The binder covered a stretch of the large ribosomal subunit protein bL9 that ran from a small nonpolar patch on the N-terminal domain, along one face of the long connecting helix, to a charged edge of the C-terminal domain. It was an 80-residue minibinder that met this surface with two helices. All structures here were modeled, so every effect on binding is a prediction and none was measured.

Target sequence: MRVILLKDVPGTGSAGEMLEVKEGHARNYLIPRGLAMPASEGAVRSLVNQKRAVERRAERVRLEAEELIERLKGLVLEIRGRAGEGGRLFGSVTSQQVADALAKRGFAISRKQVELDEPIRIEGFYHVPIRVAPGRVVNVDLNVVGTK

Starting binder: GPEGEEEEEMMIEMAIIYIFFQIFKKLLKKKFEKRIEEVGEDEEEKEELEKDLEWYLDELDEVEEEELEEIREYARENAQ

Structure prediction before any mutation:
């Protein structure tokens, strides 16, 4: 009898394995204890469907990341902050403020995607890394303008 | 009856979806843990791998929820 293991079963197999086992072992031990389920044609089809769903999501994420990178290229953000002598800000520019500035420009970028090593404390021009997907980071130009 | 059978089939399908994603995430974690061990002393590369893993796990959680929600939506439509 073919079954799909729902959990690791020492001596039998690992969760997710499709195995041939004795019918009595499946019906009297594995299935009643929630350790396995019958590997029916419908169960196999459902597993294939879930693999396809993951593959579709991965392709969509890849395409969306490519589009986002192109839209972010050449973008210049401006953030104003009160500053004193030497252009030193009284506060700082954080990842959240960069995310908020991006949101105002129509980009749904979270604070976690803005990879500032430390808050910006001096006016000037910066390159801010934005993580759009695994292995895909793009720099956005940021002009921090000190005001009185 | 037919109503009980259809409900049981939906619950089985939801269980299969849950199990698939639990297994897939477990395998993905093992692969990343092995890569992180292979990197050794490069803390910067380890941090990047950890961020990548977190991103992938979050994506898988979203796919799982989408698939489960499709089943729930079907159930609501057929309950009327």
């Amino acid at each position: 009898m073919r079954v799909i293991l729902l959990k690791d079963v020492p001596g039998t197999g690992s969760a997710g394995e499709m195995l041939e086992v004795k019918e009595g072992h499946a019906r009297n031990y594995l299935i009643p204890r929630g350790l396995a389920m019958p590997a029916s044609e419908g169960a196999v089809r459902s597993l294939v469907n879930q693999k396809r769903a993951v593959e579709r999501r991965a392709e969509r994420v890849r395409l969306e990341a490519e589009e986002l990178i192109e839209r972010l290229k050449g973008l210049v953000l401006e953030i104003r902050g009160r500053a004193g002598e030497g252009g030193r800000l009284f506060g700082s520019v954080t990842s959240q403020q960069v995310a908020d500035a991006l949101a105002k420009r129509g980009f749904a970028i979270s604070r976690k995607q803005v990879e500032l090593d430390e808050p910006i404390r001096i006016e000037g021009f910066y390159h801010v890394p934005i993580r759009v997907a695994p292995g895909r980071v793009v720099n956005v130009d940021l002009n921090v303008v000190g005001t009185k | 009856g037919p109503e009980g059978e259809e409900e049981e089939e939906m619950m089985i399908e939801m269980a299969i979806i849950y199990i698939f994603f639990q297994i897939f995430k477990k395998l993905l974690k093992k692969k990343f843990e092995k890569r992180i061990e292979e990197v050794g002393e490069d803390e910067e590369e380890k941090e990047e791998l950890e961020k990548d893993l977190e991103w992938y796990l979050d994506e898988l959680d979203e796919v799982e929820e989408e698939e489960l929600e499709e089943i729930r939506e079907y159930a609501r439509e057929n309950a009327q």

The binder's first helix laid isoleucines and phenylalanines against target Leu6, Ala15, Met37 and the helical face from Ala43 to Val54. Its second helix set Trp55 and Tyr56 against target Pro134 and paired charges with target Arg57, Lys112, Glu115 and Arg131. This sequence served as the first lead.

The first design, F20W/F21L/D52Y, came out far behind the start in the prediction. Binder Phe20 and Phe21 had covered target Leu47, Gln50, Lys51 and Val54, while binder Asp52 had formed a salt bridge with target Arg131. The variant could not be placed reliably, and the damage could not be assigned to any one swap.

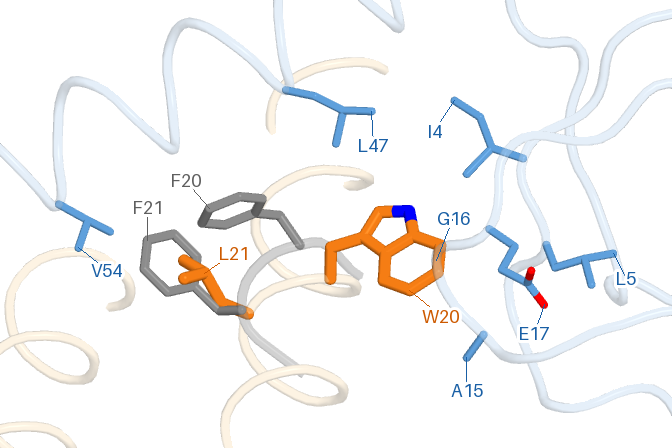
F20W and F21L overlaid on the earlier pose near target Ala15, Leu47 and Val54, with old side chains gray, new ones orange and target residues blue. Dashes in these pictures mark polar contacts in a single prediction; some don't hold up in repeat predictions, and the text doesn't count them.

K51N ranked about level with the start and was not kept. Binder Lys51 had paired with target Glu115, whereas the asparagine only grazed target Arg131. Binder Glu48 also ceased to sit near the like-charged target Glu115, so a lost repulsion may have offset the lost attraction.

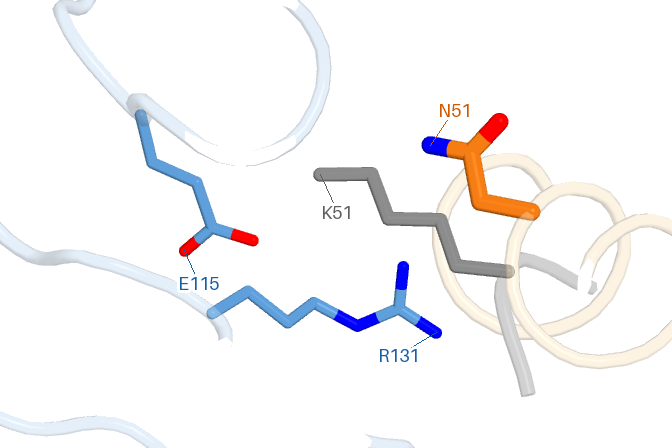
K51N with target Glu115 and Arg131.

With E48S, predicted affinity was higher, and this design became the current lead. Binder Glu48 had bridged to target Arg131 while lying close to target Glu115. Serine hydrogen-bonded to the arginine without bringing a negative charge, which probably explained the gain. Binder Asp52 also gained a hydrogen bond to the backbone of target Gly135, and binder Trp55 settled against the same arginine.

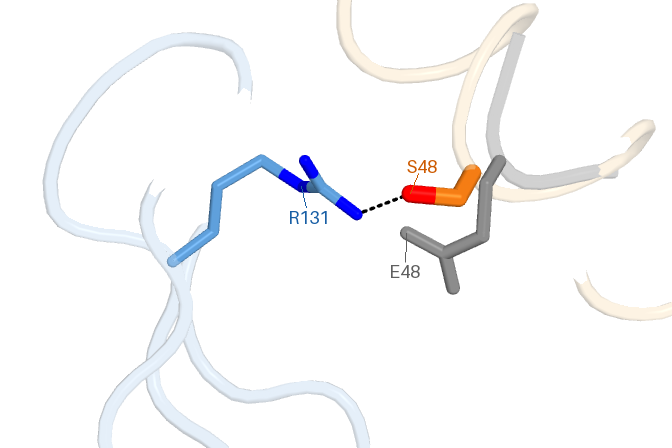
E48S with target Arg131.

E13D ranked lower than the current lead. Either acid at this first-helix position only brushed target Ser46, and new contacts appeared elsewhere, including a salt bridge from binder Lys30 to target Asp8. The contacts did not explain the drop.

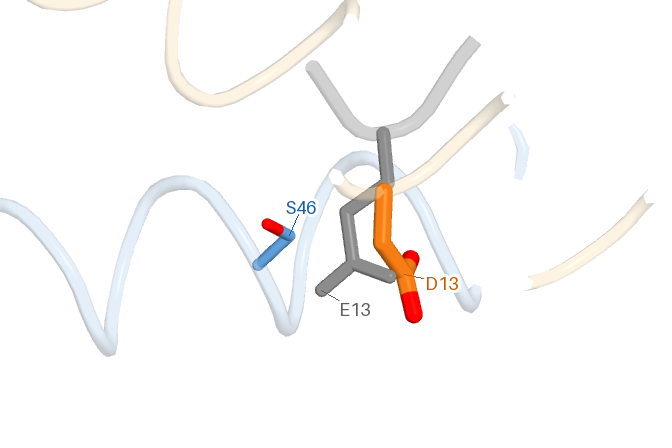
E13D with target Ser46.

The V63Y design was far less likely to bind, by the model. Binder Val63, on the second helix, had rested against target Ala53 and Arg57, and with tyrosine no dependable arrangement emerged. The space between these helices probably suited a small branched side chain and lacked room for a ring.

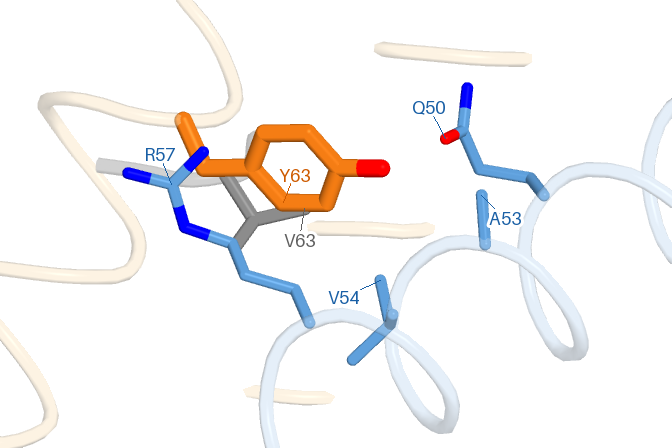
V63Y with target Gln50, Ala53, Val54 and Arg57.

K51E came out behind in the prediction. In the current lead, binder Lys51 lay against target Glu115 and Arg131. Glutamate made a salt bridge to the arginine but put a like charge beside the target acid, and the hydrogen bonds from binder Ser48 and Asp52 disappeared. Since neutral asparagine had been tolerated, the added negative charge seemed a likelier cause than the missing lysine.

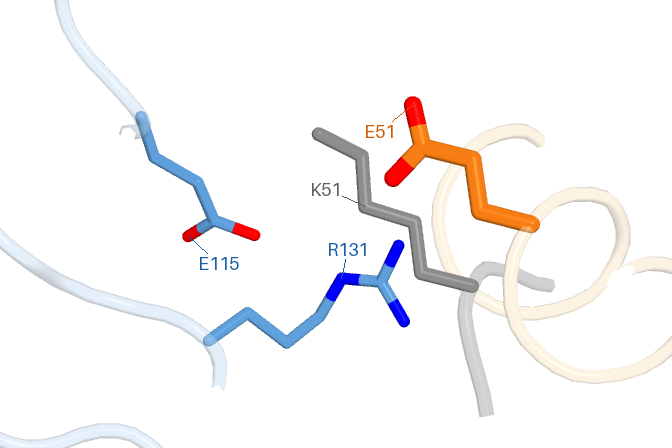
K51E with target Glu115 and Arg131.

F20I ranked higher and joined E48S in the current lead. Binder Phe20 had spanned target Leu47, Gln50, Lys51 and Val54, whereas isoleucine sat against target Ser46, Leu47 and Gln50. Its neighbors rearranged: binder Ile19 reached target Met37, binder Ile23 traded target Gly16 for Leu6, and binder Phe24 replaced Ile16 against target Leu47. A smaller nonpolar side chain may have let the whole first helix seat better.

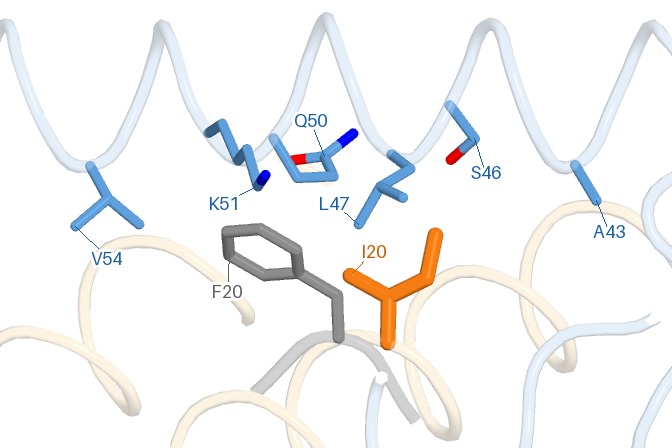
F20I with target Ser46, Leu47, Gln50, Lys51 and Val54.

Predicted affinity was far lower with F21A. The ring of binder Phe21 had covered target Gln50 and Val54, and alanine scarcely reached the glutamine. Binder Ile17 and Val63 picked up contacts with that glutamine, but binder Ile19 left target Met37, and binder Trp55 left target Gln113 and Arg131. The ring seemed to supply packing that steadied both helices.

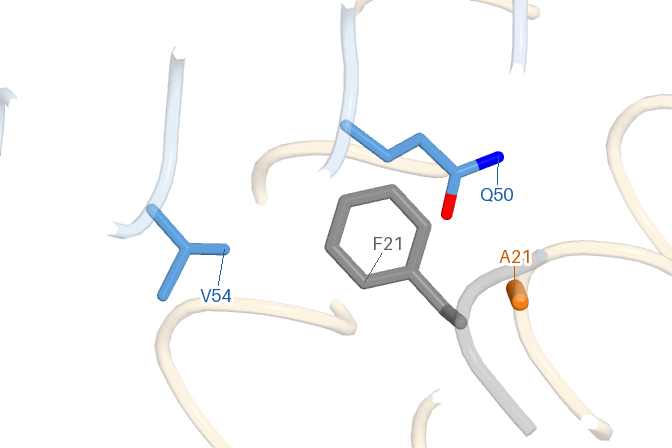
F21A with target Gln50 and Val54.

I16D fell far behind the current lead in the prediction. Binder Ile16 had nestled against target Met37 and Ala43, and the aspartate variant had no trustworthy placement. Burying a charge against nonpolar side chains strips away its water without offering a partner, a likely cost here.

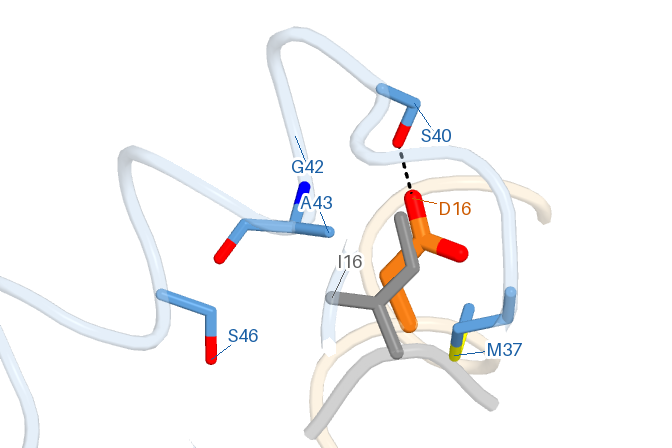
I16D with target Met37, Ala43 and Ser46.

K30R left predicted affinity essentially unchanged and was not carried forward. Lysine and arginine at this first-helix position both formed a salt bridge with target Asp8, suggesting that either positive group would serve.

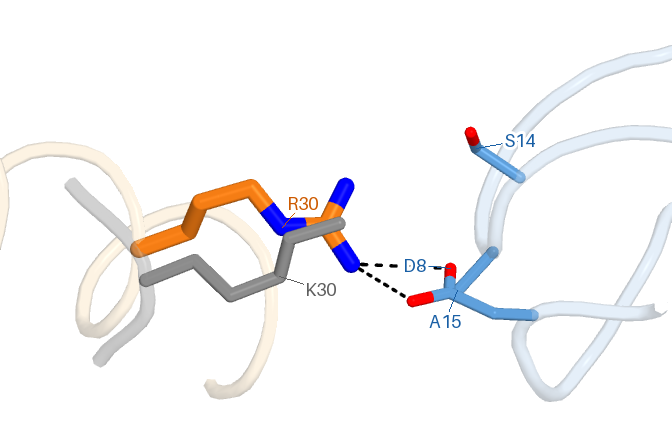
K30R with target Asp8, Ser14 and Ala15.

I23L/E45K/E47K came out ahead in the prediction, and all three swaps entered the current lead. Binder Leu23 kept the isoleucine's contact with target Leu6 and extended to target Ala15 and Gly16, while binder Lys26 met target Lys7. On the second helix, neither glutamate had held a lasting contact. Binder Lys47 now paired with target Asp117, and binder Lys45 stayed free. Fuller packing and better charge matching were both plausible causes, but no swap was tested alone.

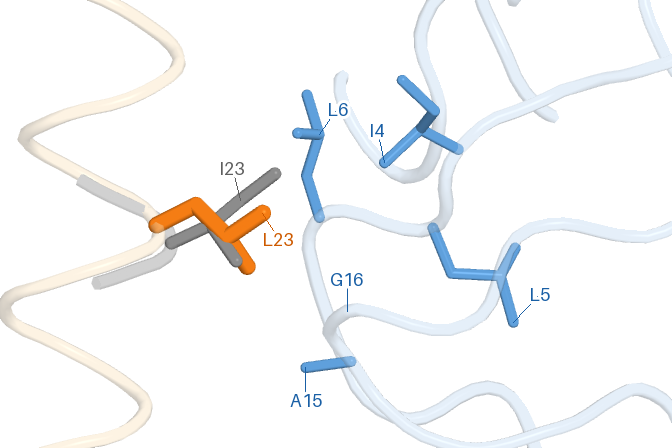
I23L with target Leu6, Ala15 and Gly16.

By the model, E67Q was about as likely to bind as the current lead, which stayed in place. Binder Glu67 had both touched and hydrogen-bonded to target Gln50. Glutamine kept only the packing, so that hydrogen bond apparently contributed little.

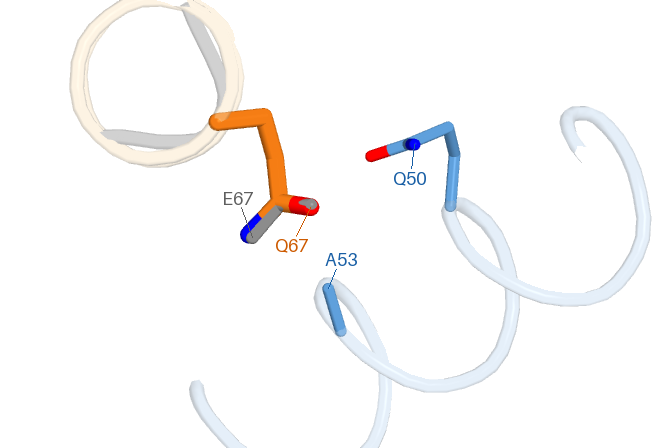
E67Q with target Gln50 and Ala53.

S48I/E54D/E59V ranked lower. Binder Ile48 could not make the serine's hydrogen bond to target Arg131, the shorter binder Asp54 lost the salt bridge to target Lys112, and binder Val59 touched target Arg57 without pairing with its charge. Binder Lys51 and Trp55 also came away from target Arg131. Thinning the second helix's polar links probably hurt, though each swap's share was unknown.

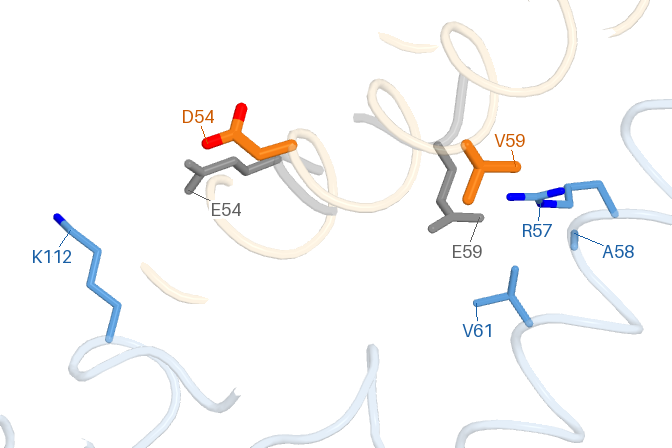
E59V and E54D with target Arg57, Val61 and Lys112.

E62D came out even in the prediction and was set aside. The shorter acid kept its salt bridge to target Arg57 but no longer lay along that side chain, and binder Glu59 lost its own bridge there. With several binder acids around this arginine, some of those links may have been redundant.

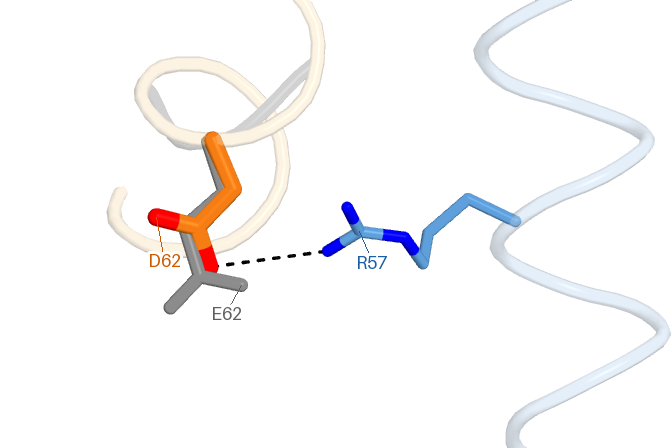
E62D with target Arg57.

For I16V/L27K/K47H, predicted affinity was much lower. Binder Val16 only skimmed target Met37 and Leu47, where isoleucine had sat against target Met37 and Ala43. Binder Lys27 lost the leucine's contact with target Ala15, as did nearby binder Leu23, and binder His47 did not retain the bridge to target Asp117. Both ends of the interface lost contacts together, so no single swap could be blamed.

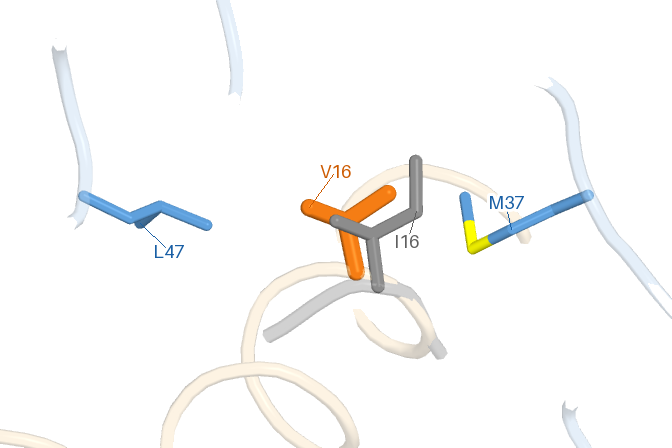
I16V with target Met37 and Leu47, the old binder overlaid on the new pose.

F21A, made again on the lead that now carried I23L/E45K/E47K, ranked lower. Alanine once more gave up target Val54 and hardly touched target Gln50, and this time binder Phe24 lost that valine too. New backbone-mediated hydrogen bonds from binder Ile17 and Lys26 evidently did not compensate. The penalty was milder than before but pointed the same way.

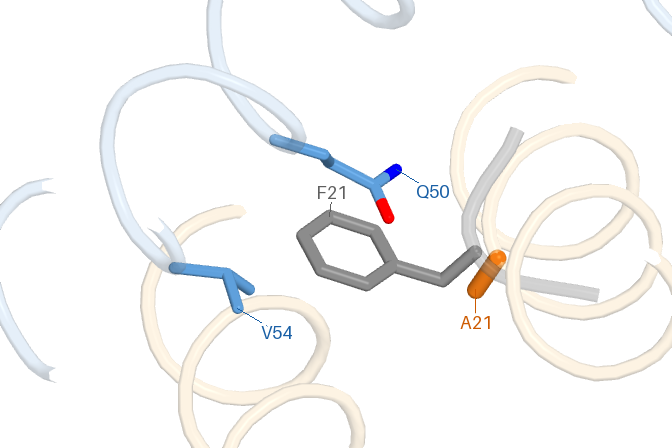
F21A with target Gln50 and Val54.

The best design overall carried F20I/I23L/E45K/E47K/E48S. It ranked far higher than the start, and its interface was predicted with confidence.

Final binder: GPEGEEEEEMMIEMAIIYIIFQLFKKLLKKKFEKRIEEVGEDEEKKKSLEKDLEWYLDELDEVEEEELEEIREYARENAQ

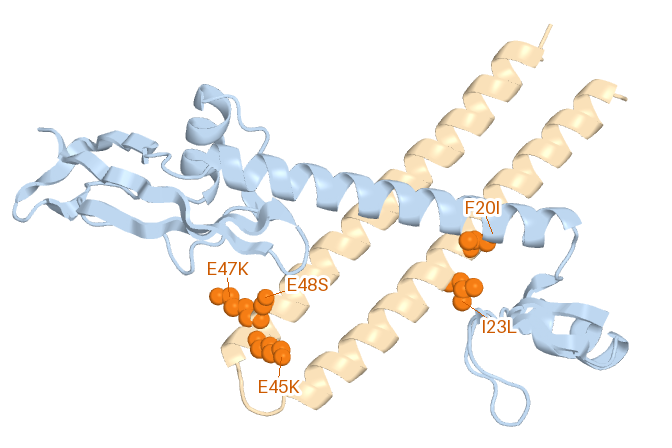
The final complex, with the target pale blue, the binder pale orange and side chains changed from the start as orange spheres.

On the binder's first helix, the predictions favored a nonpolar face with side chains sized to each site: Ile16 against target Met37 and Ala43, isoleucine over phenylalanine at position 20 against target Leu47, and the Phe21 ring on target Gln50 and Val54. Binder Ile19, Leu23, Phe24 and Leu27 completed that face, with either lysine or arginine at position 30 beside target Asp8.

On the second helix, they favored compact Val63 against the target's long helix and small, neutral Ser48 at target Arg131. The best model also kept binder Trp55 spread over target Arg131 to Pro134, binder acids facing target Arg57, Lys112 and Arg131, and binder Lys47 facing target Asp117, though their separate contributions were not established. The predictions argued against aspartate at binder positions 13 and 16, alanine at 21, a bulky ring at 63, and acids at 48 or 51, where reaching target Arg131 also meant approaching target Glu115.